# Designing a minibinder against an ESAT-6-like protein

The target is an ESAT-6-like protein from Mycobacteriaceae, a small and largely helical chain.

Target sequence: MAGHLEVDTDAAFNTSRAVSTDAEELREGLVELSHEWANVSRGWSGAAASAYTPLFQEWEEGASKLVESLAESAHLLAEAASRYQEQDSGSAESVATTARAMGL

The starting binder is a two-helix minibinder of 92 residues.

Starting sequence: SFLERVEEIRRALRRLKRKAEDFFEEEAEEFEEEVEEDEEEREERRERLREGARERKEAFRKIERFFDLLEDAVGNFSEALARQIEAAEENR

Backbone model:
């Protein structure tokens, strides 16, 4: 069976849905953290409070980019699984490409 | 890579934690400086400052819990995707 690859599309769709749900919850949680941090930082005055605001912003930006990348990768996995149901060799390579984008 | 970005964020969080701990302690030290108010007014100010400091520490704990959830989501996705690749290769 040279060149034949079988992808477990049910598992791929389930993984995509689970990760997309996680990403949405993380996205909403990050918004809430940003609001809460702004509130508690406003009540904390002085040079110390001013010094850590940019540190929080740097962390938040990195976390936001990672959450969005996770959501995009989950979507691409579902798209690859859909194509696999129609054409099995190319779709398996699409799954591998998604994994490489994640650094696996 | 995705995993490299996780490590960068982890290092940033550790730096933020150390700075936040120093900052929270600095604020607690500042609340004892005013003498123009009567004792009841000073005590109310102390209570407000203590409550503010507790709120900021709790907010930071929420940031740590958030990062744990983010790390878990990334790890779970990575493992699931690796299983997909291994299964596909074994059926070749």

The site is a long, mostly hydrophobic strip along the target's helices. The binder's first helix runs from target L70 and L66 past W59 and L55 to W44, and its second returns past target W37, L33 and L26 to T15. None of these binders has been made or tested, so every structure and outcome is computed. Each candidate applies swaps to the binder that ranks best so far, called the reference.

## Candidate 1

With F to S at position 2 and E to I at position 27, binding is expected to fall sharply below the reference. Binder F2 rests against target L66, S69 and L70, and binder E27 hydrogen-bonds to target W44. Serine lacks the ring's bulk, and isoleucine's side chain cannot hydrogen-bond. The candidate has no reliable pose, and either loss could be responsible.

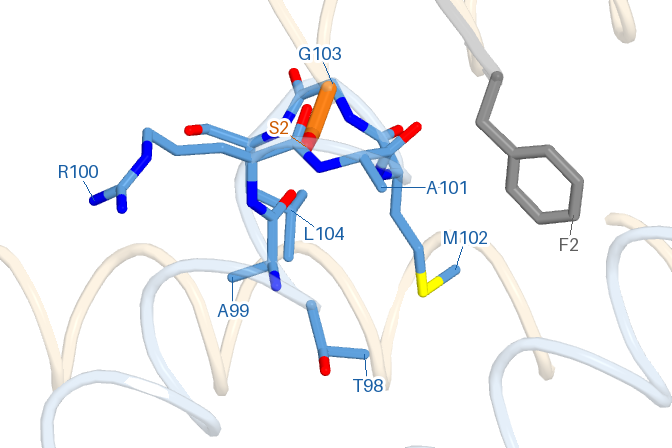
F to S at position 2, overlaid on the earlier design's pose near target T98 to L104, with the old side chain gray, the new one orange and target residues blue. Only one of the repeated predictions is pictured each time, with dashes for its possible hydrogen bonds; the description keeps to bonds found in a majority of the models.

## Candidate 2

In silico, F to Y at position 66 with R to N at position 92 improves affinity. The tyrosine, on the second helix, keeps phenylalanine's packing against target L26, G29, L30, L33 and W59 and adds a hydrogen bond to the L26 backbone. The binder's last residue only grazes target L5 in either form. Tyrosine is therefore the likelier cause, though it is not tested alone. Both swaps enter the reference.

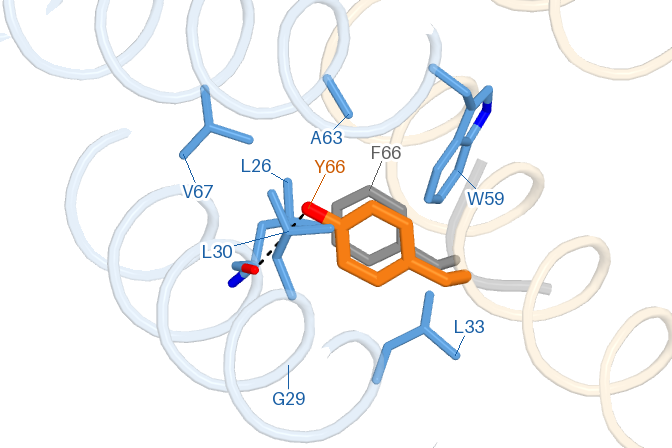
F to Y at position 66, among target L26, G29, L30, L33 and W59.

## Candidate 3

According to the prediction, F to A at position 23 and F to L at position 24 make the binder worse at holding the target. Binder F23, late in the first helix, lies against target A51 and Y52, which alanine does not reach. Position 24 has no lasting contact before or after, so the lost packing at 23 may explain the decline. The reference stands.

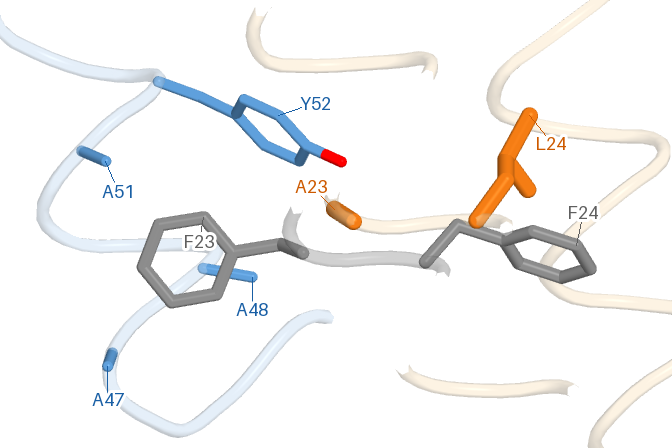
F to A at position 23 and F to L at position 24, near target A48, A51 and Y52.

## Candidate 4

The model says that A to W at position 20, Y to M at 66, L to S at 70 and A to L at 73 greatly weaken the interface. No dependable pose emerges. In the reference, binder A20 and A73 sit against target Y52 and D22, where larger side chains might crowd. Methionine gives up the ring and hydroxyl at 66, while serine puts a small polar group where binder L70 meets target L26, A63 and L66. These possible causes cannot be separated.

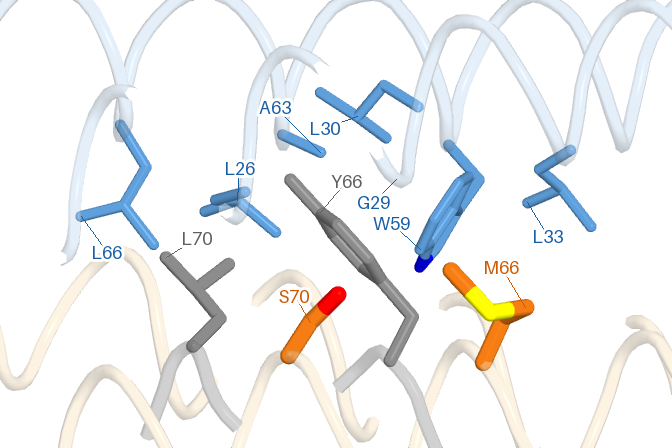
Y to M at position 66 and L to S at position 70, with target L26, L33, W59 and L66.

## Candidate 5

Once F to L at position 2, R to A at 56, Y to K at 66 and Q to M at 84 are made, binding is expected to drop steeply. The pose is again uncertain. Lysine brings a charge to the hydrophobic patch around target L30, L33 and W59, a plausible penalty. However, the candidate also removes the binder F2 ring from beside target L66 and L70, and the R56 side chain from target W44. Binder Q84 has only glancing contacts to lose.

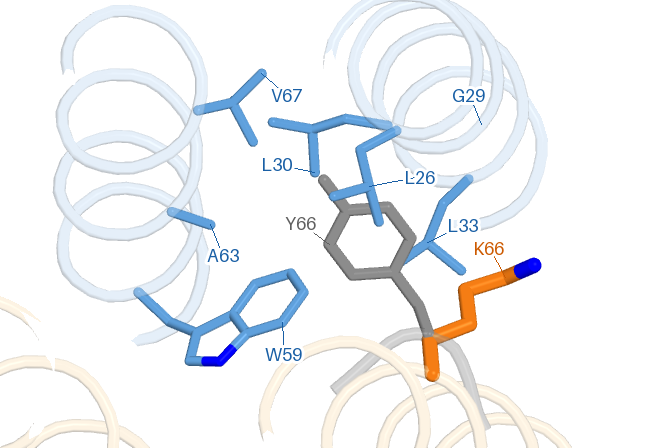
Y to K at position 66, overlaid on the earlier design's pose beside target L26, L30, L33 and W59.

## Candidate 6

Computed affinity declines greatly with I to Q at position 9, I to F at 63 and N to A at 92. Binder Q9, in the first helix, trades packing on target W59 for a hydrogen bond to its backbone. Binder F63 keeps target L33, W37 and F56 but also loses W59, while position 92 stays peripheral. Binder A12 leaves W59 too, and the salt bridge from binder R15 to target E58 breaks. Poorer coverage of the tryptophan may matter, even though binder L13 now reaches it.

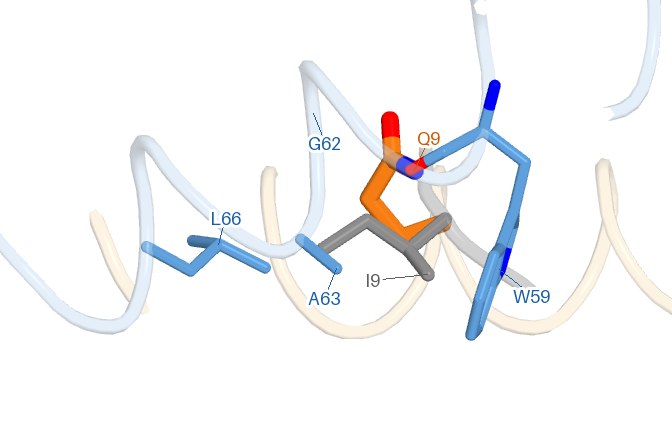
I to Q at position 9, beside target W59, G62, A63 and L66.

## Candidate 7

The prediction is that A to L at position 59, I to F at 63 and L to R at 69 give a firmer hold on the target. All three lie on the second helix. Alanine at 59 meets only target W37, whereas leucine also reaches E36 and V40. This time binder F63 retains target W59 along with L33, W37 and F56. Binder R69 merely brushes target E25 and L26. Fuller hydrophobic packing around W37 is a reasonable explanation, and all three swaps are carried forward.

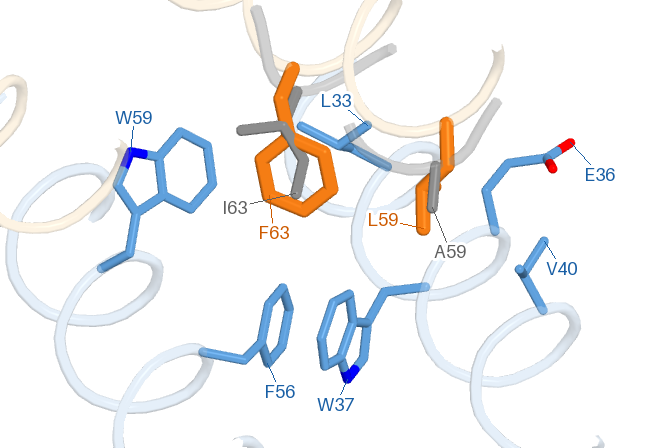
I to F at position 63 and A to L at position 59, with target L33, E36, W37, V40, F56 and W59.

## Candidate 8

In the model, I to Q at position 9 and F to L at position 24 weaken the interface. Binder I9 lies against target W59, G62, A63 and L66. Glutamine keeps G62 and hydrogen-bonds to the A63 backbone, but lets go of W59 and L66. Position 24 remains out of steady contact, and binder A20 loses target W44. The new bond apparently does not repay the lost packing here, so the reference is unchanged.

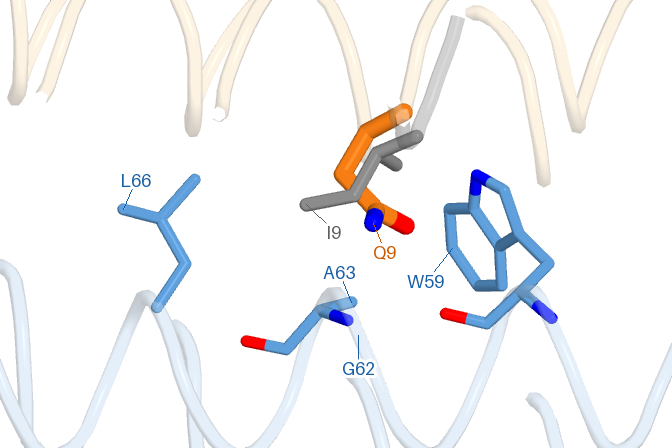
I to Q at position 9, with target W59, G62, A63 and L66.

## Candidate 9

With F to L at position 2, L to V at 16, K to F at 19 and A to L at 73, binding is expected to decrease greatly. Binder L2 slips off target L66 and L70. The shorter V16 loses target W37, L55 and F56, and F19 keeps L55 but not A51 or Y52. Binder L73 adds target V19 and L70 to its D22 contact, which seems too little to offset the losses along the first helix.

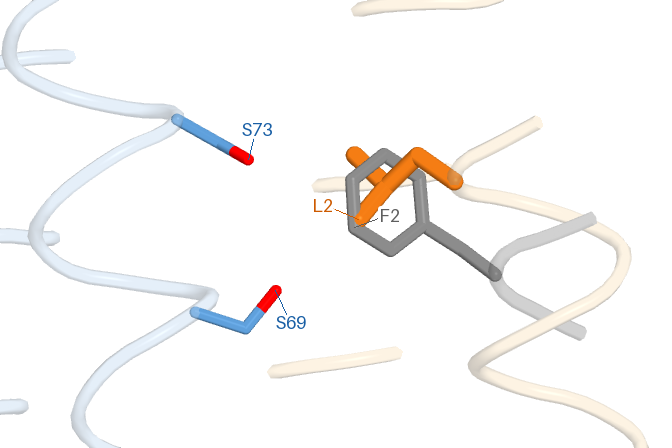
F to L at position 2 near target S69 and S73, with the old binder overlaid on the new pose.

## Candidate 10

In silico, affinity declines with R to E at position 15, F to E at 23, F to A at 77 and Q to A at 84. Reversing the charge at 15 removes the salt bridge to target E58. Binder E23 meets target A48 and Y52 but leaves W44 and S45. Alanine at 77 vacates the space among target T15, V19, L70 and S73, and position 84 loses only faint contacts. The broken bridge and the vacated space are both plausible costs.

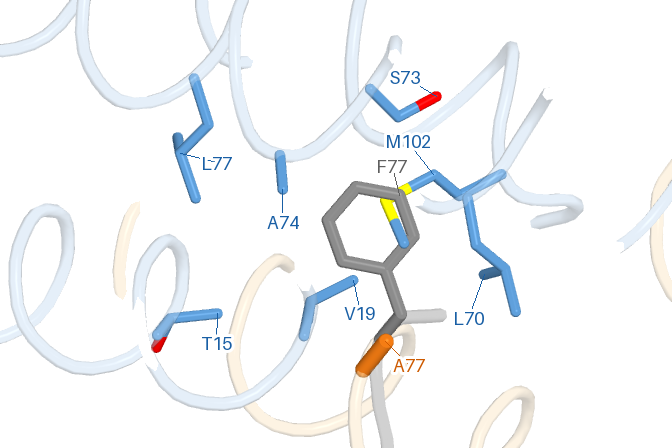
F to A at position 77, with target T15, V19, L70, S73 and A74.

## Candidate 11

According to the prediction, R to W at position 5 and L to I at position 13 leave the binder far worse at holding the target. Binder R5 hydrogen-bonds to target S69 and the K65 backbone, while tryptophan only packs against L66 and S69. Isoleucine at 13 loses leucine's contact with target W59. Binder I9 also leaves W59, and binder L16 leaves target W37 and F56, suggesting that the first helix seats less well.

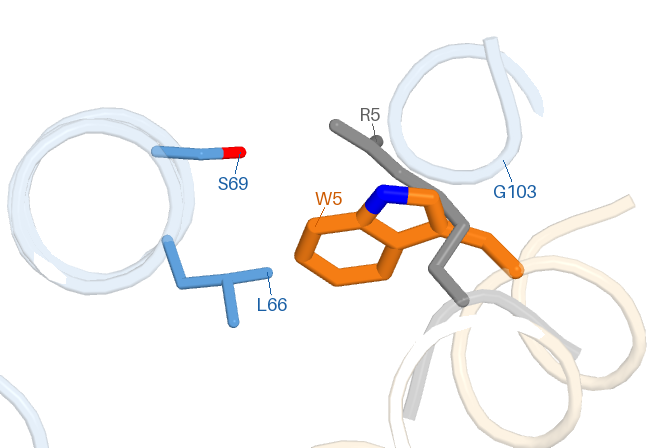
R to W at position 5 near target L66 and S69, with the old binder overlaid on the new pose.

## Candidate 12

The model says that F to M at position 2, I to Q at 9, A to V at 20 and F to M at 67 strengthen the interface. Flexible, nonpolar M2 keeps target L66, S69 and L70, though not S73. Binder Q9 hydrogen-bonds to the target W59 backbone, and V20 adds target Y52 to its W44 contact. Binder M67 reaches W59, where phenylalanine makes no steady contact.

Glutamine at 9 also appears in two poorer candidates. Here M67, together with a new contact between binder V6 and target L66, may replace the packing it gives up. All four swaps join the reference, with no single one shown to be decisive.

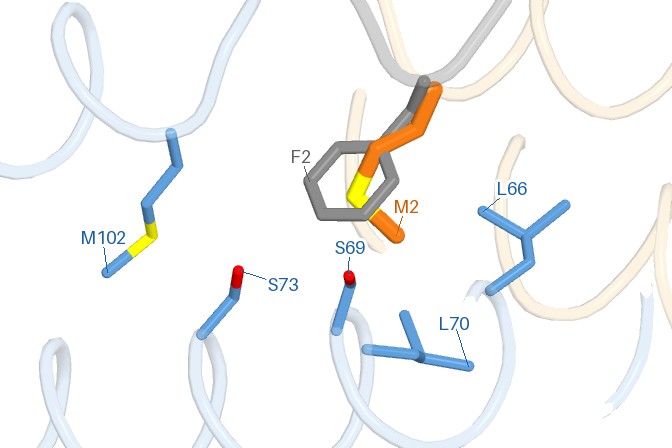
F to M at position 2, beside target L66, S69, L70 and S73.

## Candidate 13

Once F to G at position 23, F to L at 24, Q to L at 84 and N to A at 92 are made, binding is expected to stay about level. Binder positions 23 and 24 give up packing on target S45, A48 and W44. Binder L84 exchanges a hydrogen bond to the target D8 backbone and contact with A12 for packing on target T9, A80, A81 and Y84. Position 92 remains marginal. Gains and losses may cancel, and the reference is kept.

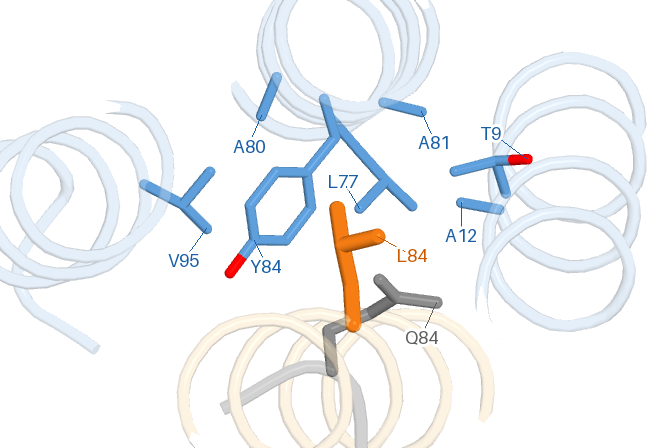
Q to L at position 84, with target T9, A12, A80, A81 and Y84.

## Candidate 14

With F to A at position 23, F to L at 24 and E to R at 30, computed affinity is on par with the reference, which stays. Binder A23 only skims target A48, L24 keeps target W44, and position 30 has no lasting contact either way. The first two swaps are predicted to be costly in candidate 3. Binder V20, which here also reaches target W37, may now supply enough packing nearby.

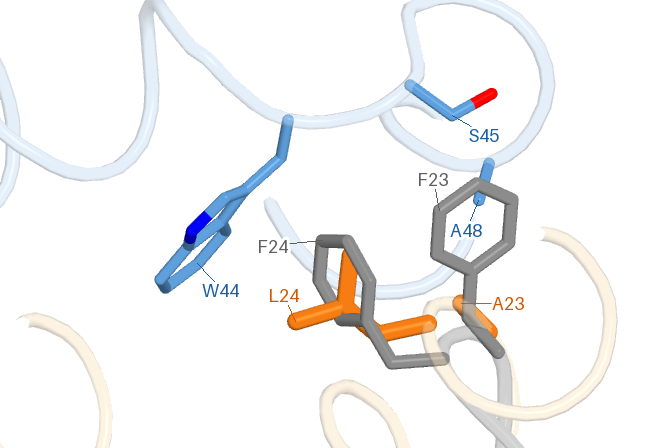
F to A at position 23 and F to L at position 24, beside target W44, S45 and A48.

## Candidate 15

The prediction is that Q to N at position 9, L to Q at 16, V to A at 20 and N to G at 91 loosen the binder's hold. Binder N9 still hydrogen-bonds to target W59 but leaves G62. Binder Q16 gains a hydrogen bond to target Y52 while losing W37 and F56, and A20 loses target W44. Binder G91 drops the bonds to the target L5 and E6 backbone. Thinner packing on the aromatic residues probably contributes, and the swaps are discarded.

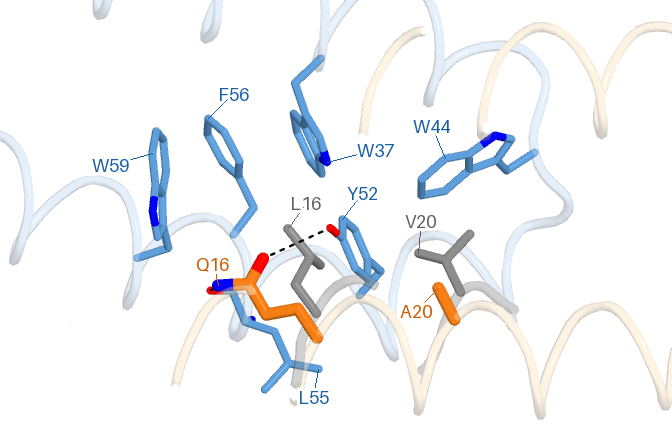
L to Q at position 16 and V to A at position 20, with target W37, W44, Y52, L55 and F56.

## Candidate 16

In the model, F to A at position 23 and F to L at position 77 leave the interface about as strong as the reference's. Binder A23 again only grazes target A48. Binder L77 gives up target T15, A74 and M102 but keeps V19, L70 and S73. Unlike alanine in candidate 10, leucine seems large enough to fill the core of this pocket. The reference is retained.

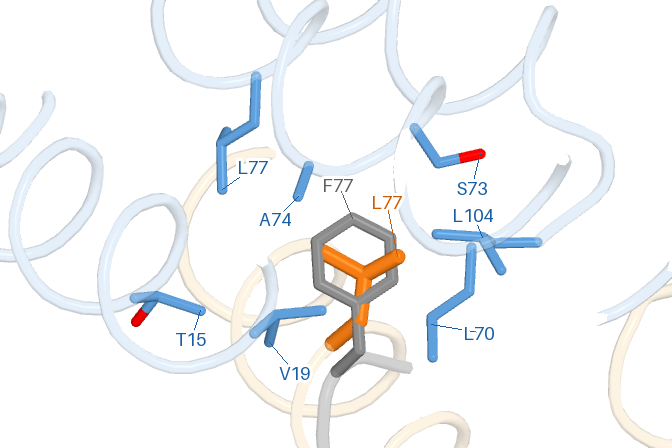
F to L at position 77, with target T15, V19, L70, S73 and A74.

## The best design and what the target favors

The best design is candidate 12, which also carries the swaps of candidates 2 and 7. It is predicted to bind far better than the start, with a confidently modelled interface.

Final sequence: SMLERVEEQRRALRRLKRKVEDFFEEEAEEFEEEVEEDEEEREERRERLREGARERKELFRKFERYMDRLEDAVGNFSEALARQIEAAEENN

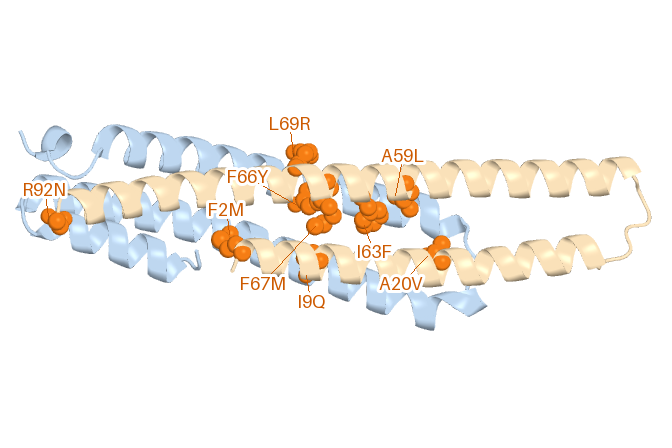
The whole final complex, with the target pale blue, the binder pale orange and the side chains that differ from the start as orange spheres.

Because swaps come in groups, the preferences at single positions are inferences. The predictions favor close hydrophobic packing on target L33, W37, Y52, F56 and W59, supplied by binder L16, V20, L59, F63 and M67. At binder position 66 they favor tyrosine, which both packs and hydrogen-bonds to the target backbone. Farther along, they favor methionine or phenylalanine at binder position 2, leucine at 70, and phenylalanine or leucine at 77.

Among polar contacts, the predictions favor keeping binder R5 by target S69 and binder R15 opposite target E58. Glutamine at binder position 9 fares well only with the accompanying swaps of candidate 12, and in that setting the rings at 23 and 24 appear dispensable. The changes to avoid are those that recur in designs predicted to bind less well: serine or leucine at binder position 2, a smaller or polar residue at 16, a nonaromatic residue at 66, and leucine at 73.